# Side-chain replacements in a nanobody against a ribonuclease P protein

The target was the ribonuclease P protein component from Candidatus Fermentithermobacillaceae: MSRGRIPAPSYSKVYKQGRSVANRYLVLYFLSDDAVKMGVSVSARLGKATQRNKIRRRVKEAFRHLGPSATGGGQFAFIARKKAREATYEEIEKAVRDLVRRMNP

The starting binder was a 124-residue nanobody (VHH): QVQLVETGGGLVQPGGSLRLSCTASGFTFKYFAMNWVRQAPGKGLEWLSLIDDDGSSTSYADSVKGRFTISRDNAKNTLYLQMNSLQPDDTAVYFCARSYDEYGDHEGLNFLHWGQGTQVTVSS

Predicted starting complex, target first:
Amino acid sequence: MSRGRIPAPSYSKVYKQGRSVANRYLVLYFLSDDAVKMGVSVSARLGKATQRNKIRRRVKEAFRHLGPSATGGGQFAFIARKKAREATYEEIEKAVRDLVRRMNP
Amino acid sequence: QVQLVETGGGLVQPGGSLRLSCTASGFTFKYFAMNWVRQAPGKGLEWLSLIDDDGSSTSYADSVKGRFTISRDNAKNTLYLQMNSLQPDDTAVYFCARSYDEYGDHEGLNFLHWGQGTQVTVSS
Repeated sequence: MSRGRIPAPSYSKVYKQGRSVANRYLVLYFLSDDAVKMGVSVSARLGKATQRNKIRRRVKEAFRHLGPSATGGGQFAFIARKKAREATYEEIEKAVRDLVRRMNP
Repeated sequence: QVQLVETGGGLVQPGGSLRLSCTASGFTFKYFAMNWVRQAPGKGLEWLSLIDDDGSSTSYADSVKGRFTISRDNAKNTLYLQMNSLQPDDTAVYFCARSYDEYGDHEGLNFLHWGQGTQVTVSS
């Protein structure tokens, strides 16, 4: 079964109207919504395109593993911090879970 | 909620100095790059300086390079701007602004979180 693509958030709206939280690895901007939307921004400063794509993929995969009951509805805009470059997948997964829990207590 | 409060503005003679402060609350200050921006009377916004999350990297607009110094104290959640050799053209409202992340990449003047500003007037 292919995993469905999660649509990108409205970045301008989420940044302007949403809430933000951060941990060692990530910043999350969140705006409540009926549908689930998510995206991941990774600065060119974090590395080459292959490294940035790896970080992006890990954050997206970790988000998908949470499932709809854990995320609820909303627009999730993640921004990778410098430490995400060095992180294992397990560390990214814990970081994503931490931030989503703080937004949907 | 994110709050940024600037202080330290005032009236100063040409050639004088001022130190601006910006106190932050409602977010983890040490995880975000911070900026100073000004708006002169009747003019648009002008970006002045950026400092990254731990203070290890700074950048300046050409108009203030060598005269202004940005710094931060993460233990006090405070951003600073030391302004030396002030001239009448430096008269403006000065704002601190939080970047989206720890680097402050290419945001231009589209910052989401701004302070109220503090007035600086340089007049003989």

Numbering runs sequentially along each chain, not by an antibody scheme, and residues are the binder's unless marked as the target's. All structures and binding effects here were computed rather than measured, and could be mistaken.

The target site combined nonpolar and aromatic residues on strands (A22, V27, Y29, I79), a helical Y15 and several basic side chains (K16, R45, R81, K82). At the start, Y31 and F32 of CDR1 sat around target A22, and D53 of CDR2 paired with target R81. CDR3 supplied the rest, reaching from target Y15 and Y29 to target R45 and K82.

Step 1. The binder bearing R98->L and D101->N was predicted to engage the target less tightly than the parent sequence, meaning the best design so far, here the starting one. In CDR3, R98 had hydrogen-bonded to target Y29 and D101 had rested against target I79. The variant could not be placed reliably, and neither replacement could be blamed alone.

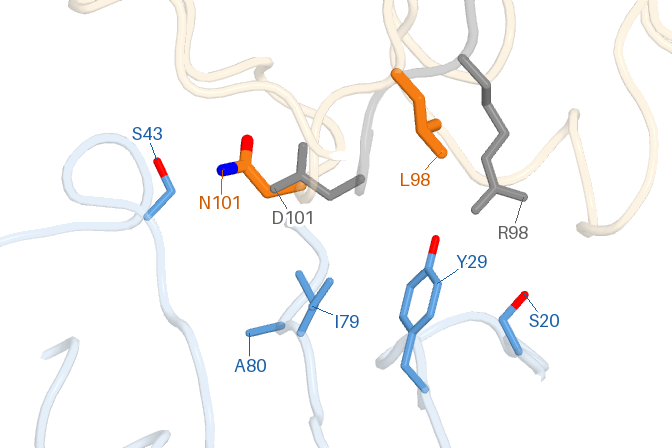
R98->L and D101->N near target S20, Y29 and I79, with old side chains gray, new ones orange and target residues blue. Throughout, dashed lines are the polar contacts of just the one model drawn; the text counts only contacts that most of the models share.

Step 2. Carrying Y31->N and Y103->W, the modelled complex appeared less stable than that of the parent sequence. Y31 had covered target A22, N23 and R81, while Y103 in CDR3 had met target S43, R45, L46 and K82. No dependable pose emerged, so lost packing at 31 and crowding at 103 were only possibilities.

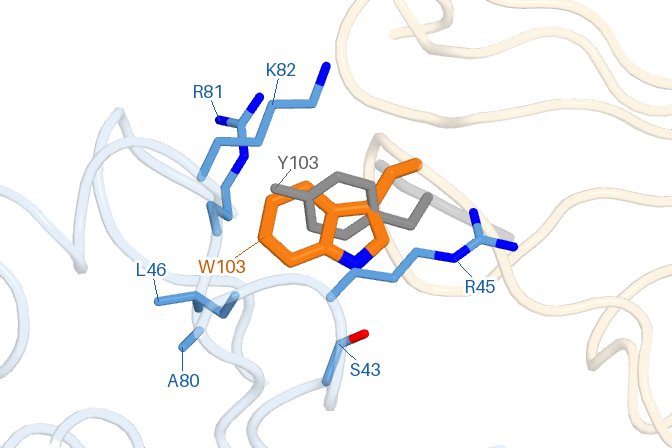
Y103->W beside target S43, R45, L46 and K82.

Step 3. With F32->W and Y103->E in place, predicted binding fell. F32 had lain against the small nonpolar target residues A22 and V27. Tryptophan may have been too large there, or glutamate too polar to pack at 103, but the variant's pose was too uncertain to tell.

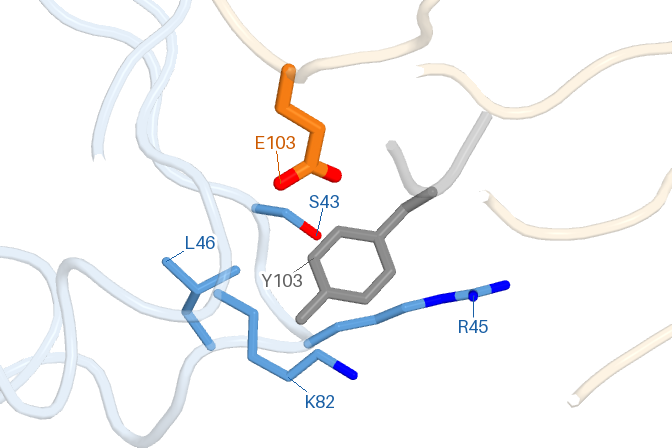
Y103->E, laid onto the earlier design's pose, with target S43, R45, L46 and K82.

Step 4. In silico, D52->N and Y100->F left affinity about unchanged, and the parent sequence was kept. Neither residue at CDR2 position 52 touched the target steadily. In a shifted pose, F100 in CDR3 kept the contact with target Y15 and the backbone hydrogen bond to target Y29, and also packed against the latter. The tyrosine hydroxyl thus seemed dispensable.

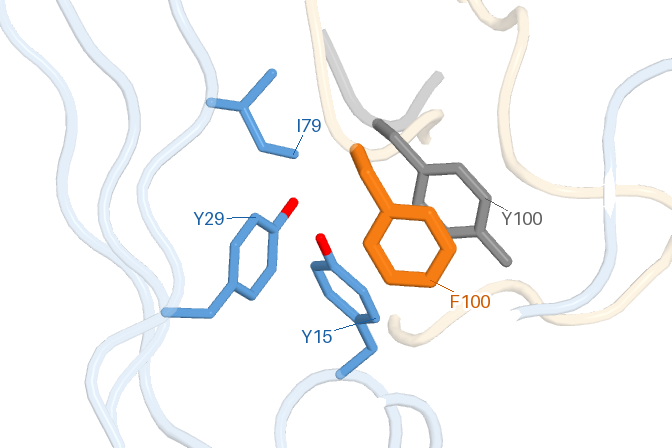
Y100->F with target Y15, Y29 and I79.

Step 5. The binder bearing Y31->Q and Y100->W was expected to hold the target less tightly than the parent sequence. One replacement removed the ring lying on target A22, N23 and R81, and the other enlarged the ring beside target Y15. Without a trustworthy pose, the cause stayed open.

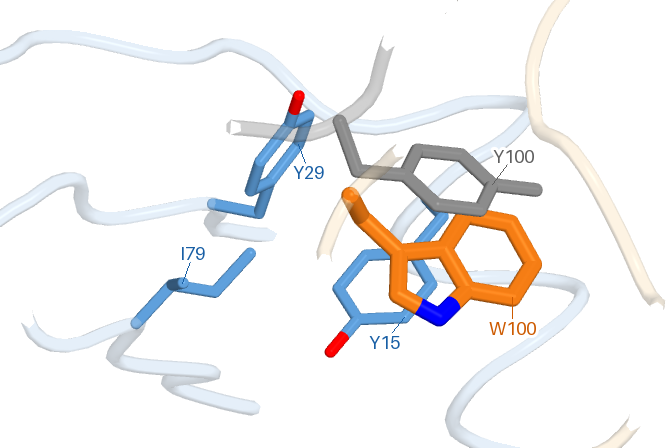
Y100->W with target Y15, Y29 and I79.

Step 6. Carrying L112->A, the modelled complex appeared more stable, and this variant became the parent sequence. In CDR3, L112 had pressed against target Y15, K16 and Y29, whereas alanine only grazed the last. Meanwhile Y100 gained packing against target Y29. The leucine, for all its contacts, may have kept the loop from settling.

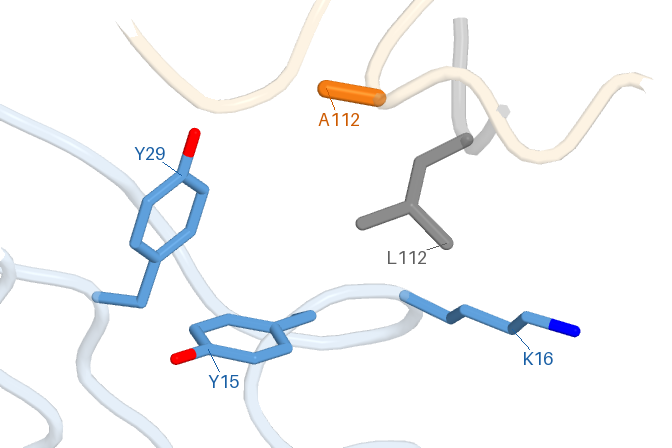
L112->A with target Y15, K16 and Y29.

Step 7. With T28->D and Y103->F in place, predicted binding rose, and both were carried forward. In CDR1, T28 had only brushed target A22, while D28 formed a salt bridge with target R102. Y103 by now reached only target R45 and K82, and the less polar phenylalanine also recovered target S43 and L46. In CDR3, N110 gained a hydrogen bond to target K16. Either replacement could have driven the gain.

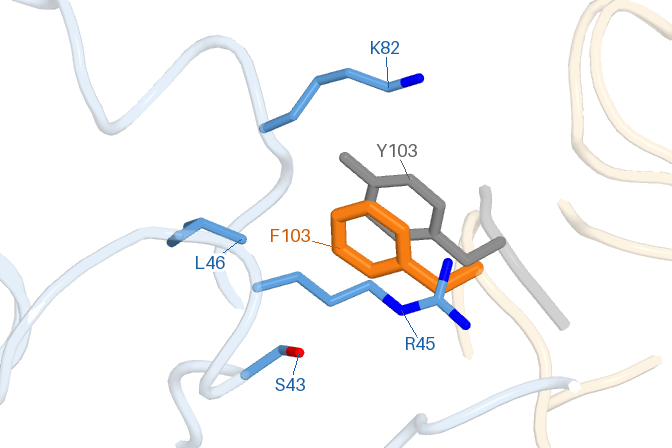
Y103->F with target S43, R45, L46 and K82.

Step 8. In silico, Y100->R and F103->L raised affinity, and both joined the parent sequence. R100 lost the tyrosine's hydrogen bond to target K16, but kept its contacts with target Y15 and Y29 and reached target I79, plausibly through its long aliphatic stem. L103 held target R45 and K82 while releasing target S43 and L46. Elsewhere, D52 gained a salt bridge with target K82, and A112 settled against target K16.

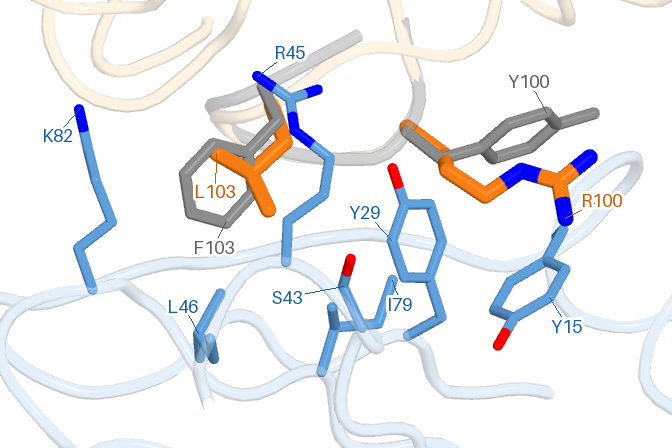
Y100->R and F103->L with target Y15, Y29, R45, I79 and K82.

Step 9. The binder bearing Y31->W was predicted to engage the target far less tightly than the parent sequence. Tryptophan still lay on target A22 and R81, but touched target R24 in place of N23. Aromatic character alone was apparently not enough, and this spot seemed to suit tyrosine's particular shape or its hydroxyl.

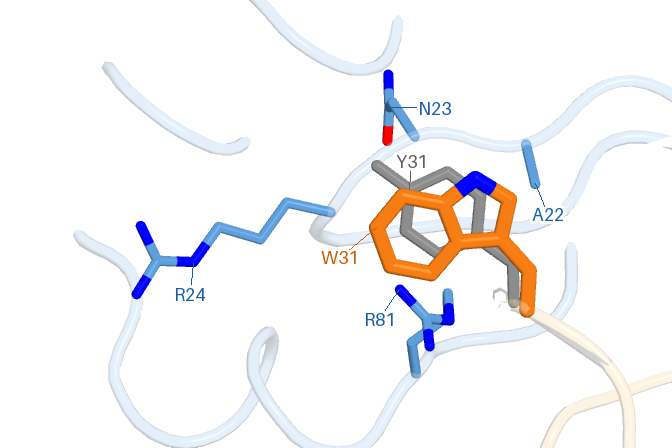
Y31->W with target A22, N23, R24 and R81.

Step 10. Carrying Y31->L and R100->M, the modelled complex appeared far less stable. L31 lost target N23, although it gained a backbone hydrogen bond to target R81, and M100 lost target I79. The pose moved, D52 lost its salt bridge with target K82, and the F111 backbone lost a hydrogen bond to target K16. The cost could not be divided between the replacements.

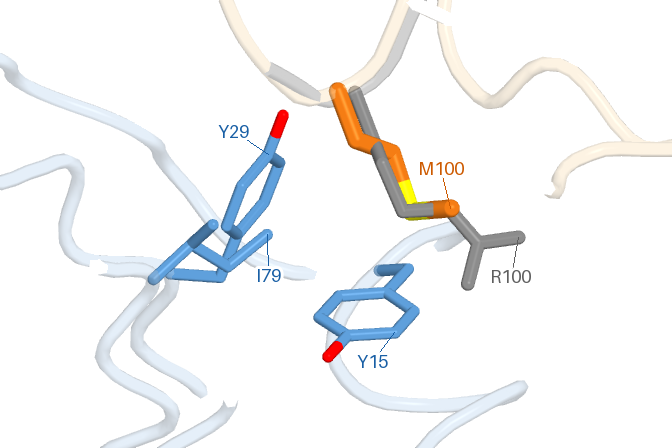
R100->M with target Y15, Y29 and I79.

Step 11. With D53->E and N110->E in place, predicted binding fell steeply. D53 had formed salt bridges with target R81 and K82, but the longer glutamate kept only the latter. E110 merely skimmed target S12 and K16, and the hydrogen bonds from positions 110 and 111 to target K16 disappeared. Even on this basic surface, negative charge seemed to need suitable geometry.

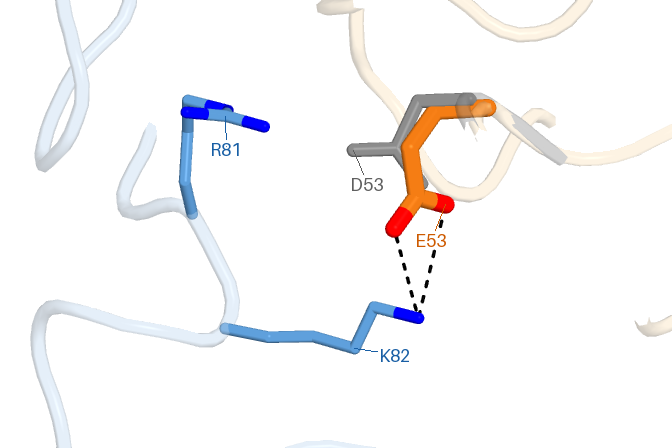
D53->E with target R81 and K82.

Step 12. In silico, E102->Y lowered affinity greatly. This CDR3 glutamate had made a salt bridge with target R81 and a hydrogen bond to the backbone of target K82. Tyrosine leaned on both residues but made neither bond, which suggested that the carboxylate was what mattered. D53 and L103 also lost their hold on target K82, and R100 its packing against target Y29.

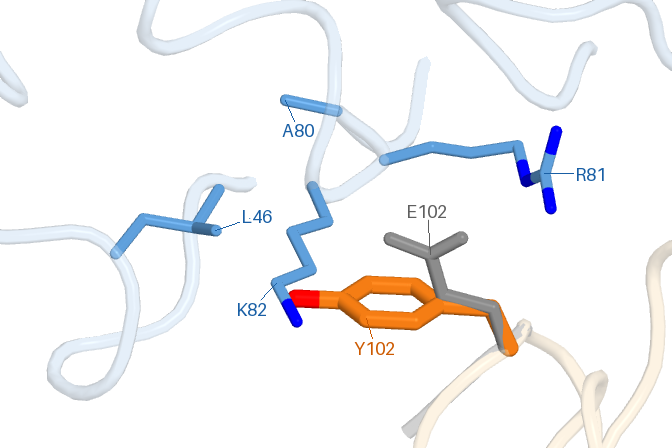
E102->Y with target L46, A80, R81 and K82.

Step 13. The binder bearing R100->Y was expected to engage the target less tightly than the parent sequence. Tyrosine kept the contacts with target Y15 and Y29 but missed target I79, and F111 lost its backbone bond to target K16. This single reversal supported a contribution from arginine itself in step 8.

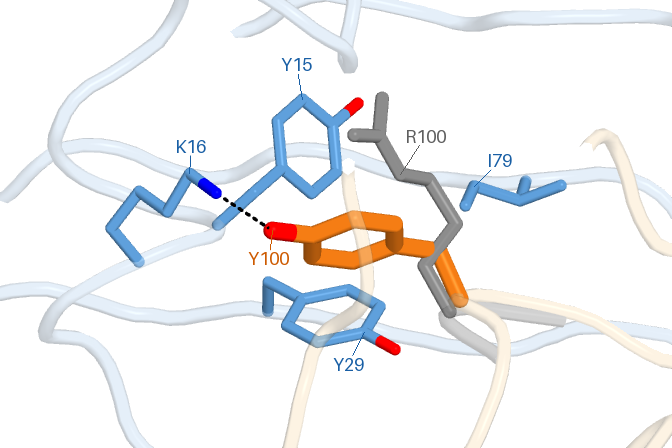
R100->Y with target Y15, K16, Y29 and I79.

Step 14. Carrying R100->Y and H106->Y, the modelled complex appeared less stable. H106 in CDR3 had made no lasting contact, while Y106 reached target G4 and R5 in a shifted pose. Y100 touched target I6 but again missed target I79, and N110 packed against target K16. The added contacts apparently did not make up for the arginine.

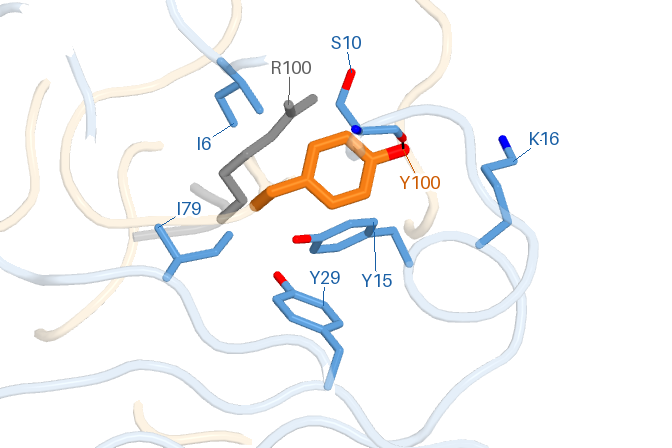
R100->Y with target I6, Y15, Y29 and I79.

Step 15. With R98->K and R100->K in place, predicted binding fell. R98 had hydrogen-bonded to target S20 and Y29, but lysine kept only the latter. K100 retained its backbone bond to target Y29 yet no longer packed there. N110 and F111 lost their bonds to target K16, although A112 and H113 gained contacts nearby. Positive charge alone seemed insufficient, perhaps because lysine lacks arginine's broad, flat guanidinium group.

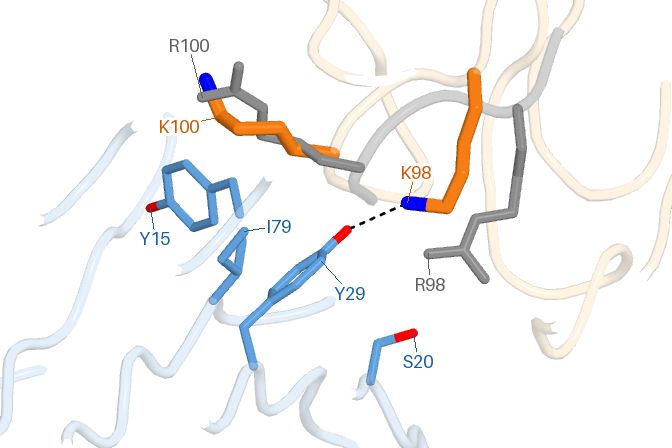
R98->K and R100->K with target Y15, S20, Y29 and I79.

Step 16. In silico, S99->D and R100->Y lowered affinity sharply. Y100 again missed target I79, while CDR3 position 99 only grazed target Y29 as either residue. The loss exceeded that of step 13, pointing to an added cost from aspartate that the contacts did not explain.

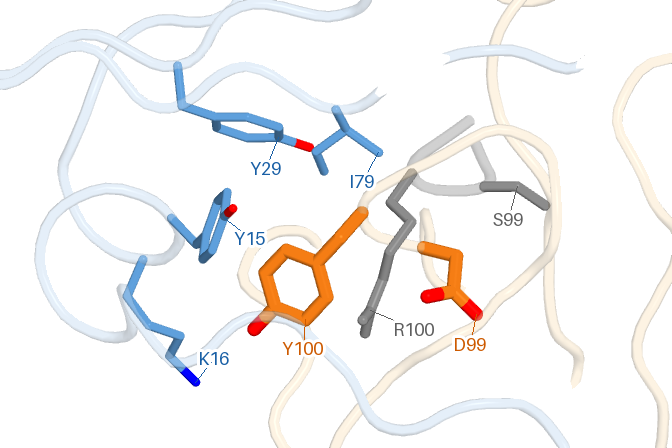
S99->D and R100->Y with target Y15, K16, Y29 and I79.

Step 17. The binder bearing D53->Q and D54->Y was predicted to hold the target far less tightly than the parent sequence, and had no reliable pose. Neutral glutamine could not reproduce the salt bridges from D53 to target R81 and K82. D54 had made no steady contact, but a bulky ring there may also have disturbed CDR2.

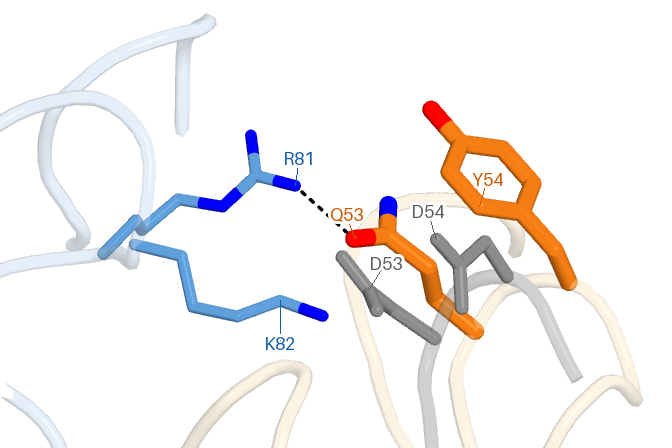
D53->Q and D54->Y with target R81 and K82.

Step 18. Carrying Y31->D and E102->Y, the modelled complex appeared far less stable, and its arrangement was uncertain. Both original side chains had contacted target R81. E102->Y alone had been very costly in step 12, so the share due to D31 could not be judged.

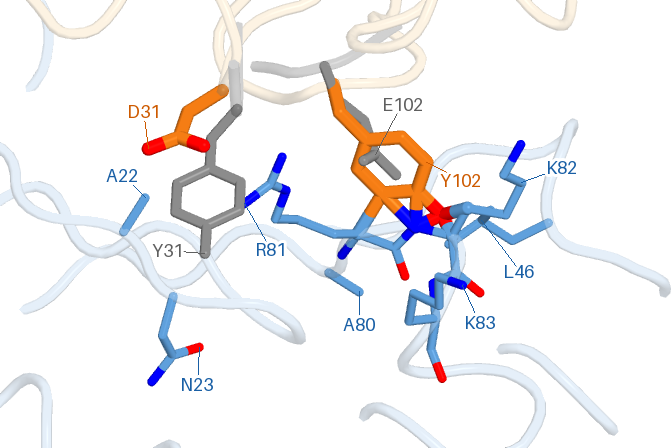
Y31->D and E102->Y with target A22, N23, R81 and K82.

The best design overall came from step 8 and carried T28->D, Y100->R, Y103->L and L112->A. It was predicted to bind far better than the start, with moderate confidence in the modelled interface.

Its sequence was: QVQLVETGGGLVQPGGSLRLSCTASGFDFKYFAMNWVRQAPGKGLEWLSLIDDDGSSTSYADSVKGRFTISRDNAKNTLYLQMNSLQPDDTAVYFCARSRDELGDHEGLNFAHWGQGTQVTVSS

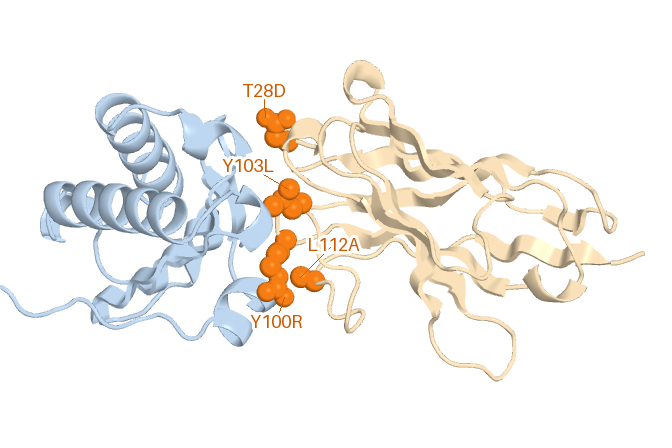
The whole final complex, with the target pale blue, the binder pale orange and side chains that differ from the start as orange spheres.

For this target, the predictions favored carboxylates gathered around target R81 and K82, notably E102 and the short D53, with D52 alongside. They favored tyrosine at 31 against target A22, N23 and R81, with F32 beside it. In CDR3 they favored R98 bonding to target S20 and Y29, R100 spanning target Y15, Y29 and I79, a small residue at 112, and hydrogen bonds from N110 and the F111 backbone to target K16. Nonpolar leucine or phenylalanine at 103 and aspartate at 28 accompanied gains, although the D28 salt bridge was not among the final contacts.

The evidence was firmest at 31, 100, 102 and 112, where replacements were tested alone. The predictions argued against tryptophan at 31, losing the carboxylate at 102 and, less directly, aspartate at 99. They also cautioned against treating lysine as equivalent to arginine, or glutamate to aspartate, merely because the charge matches.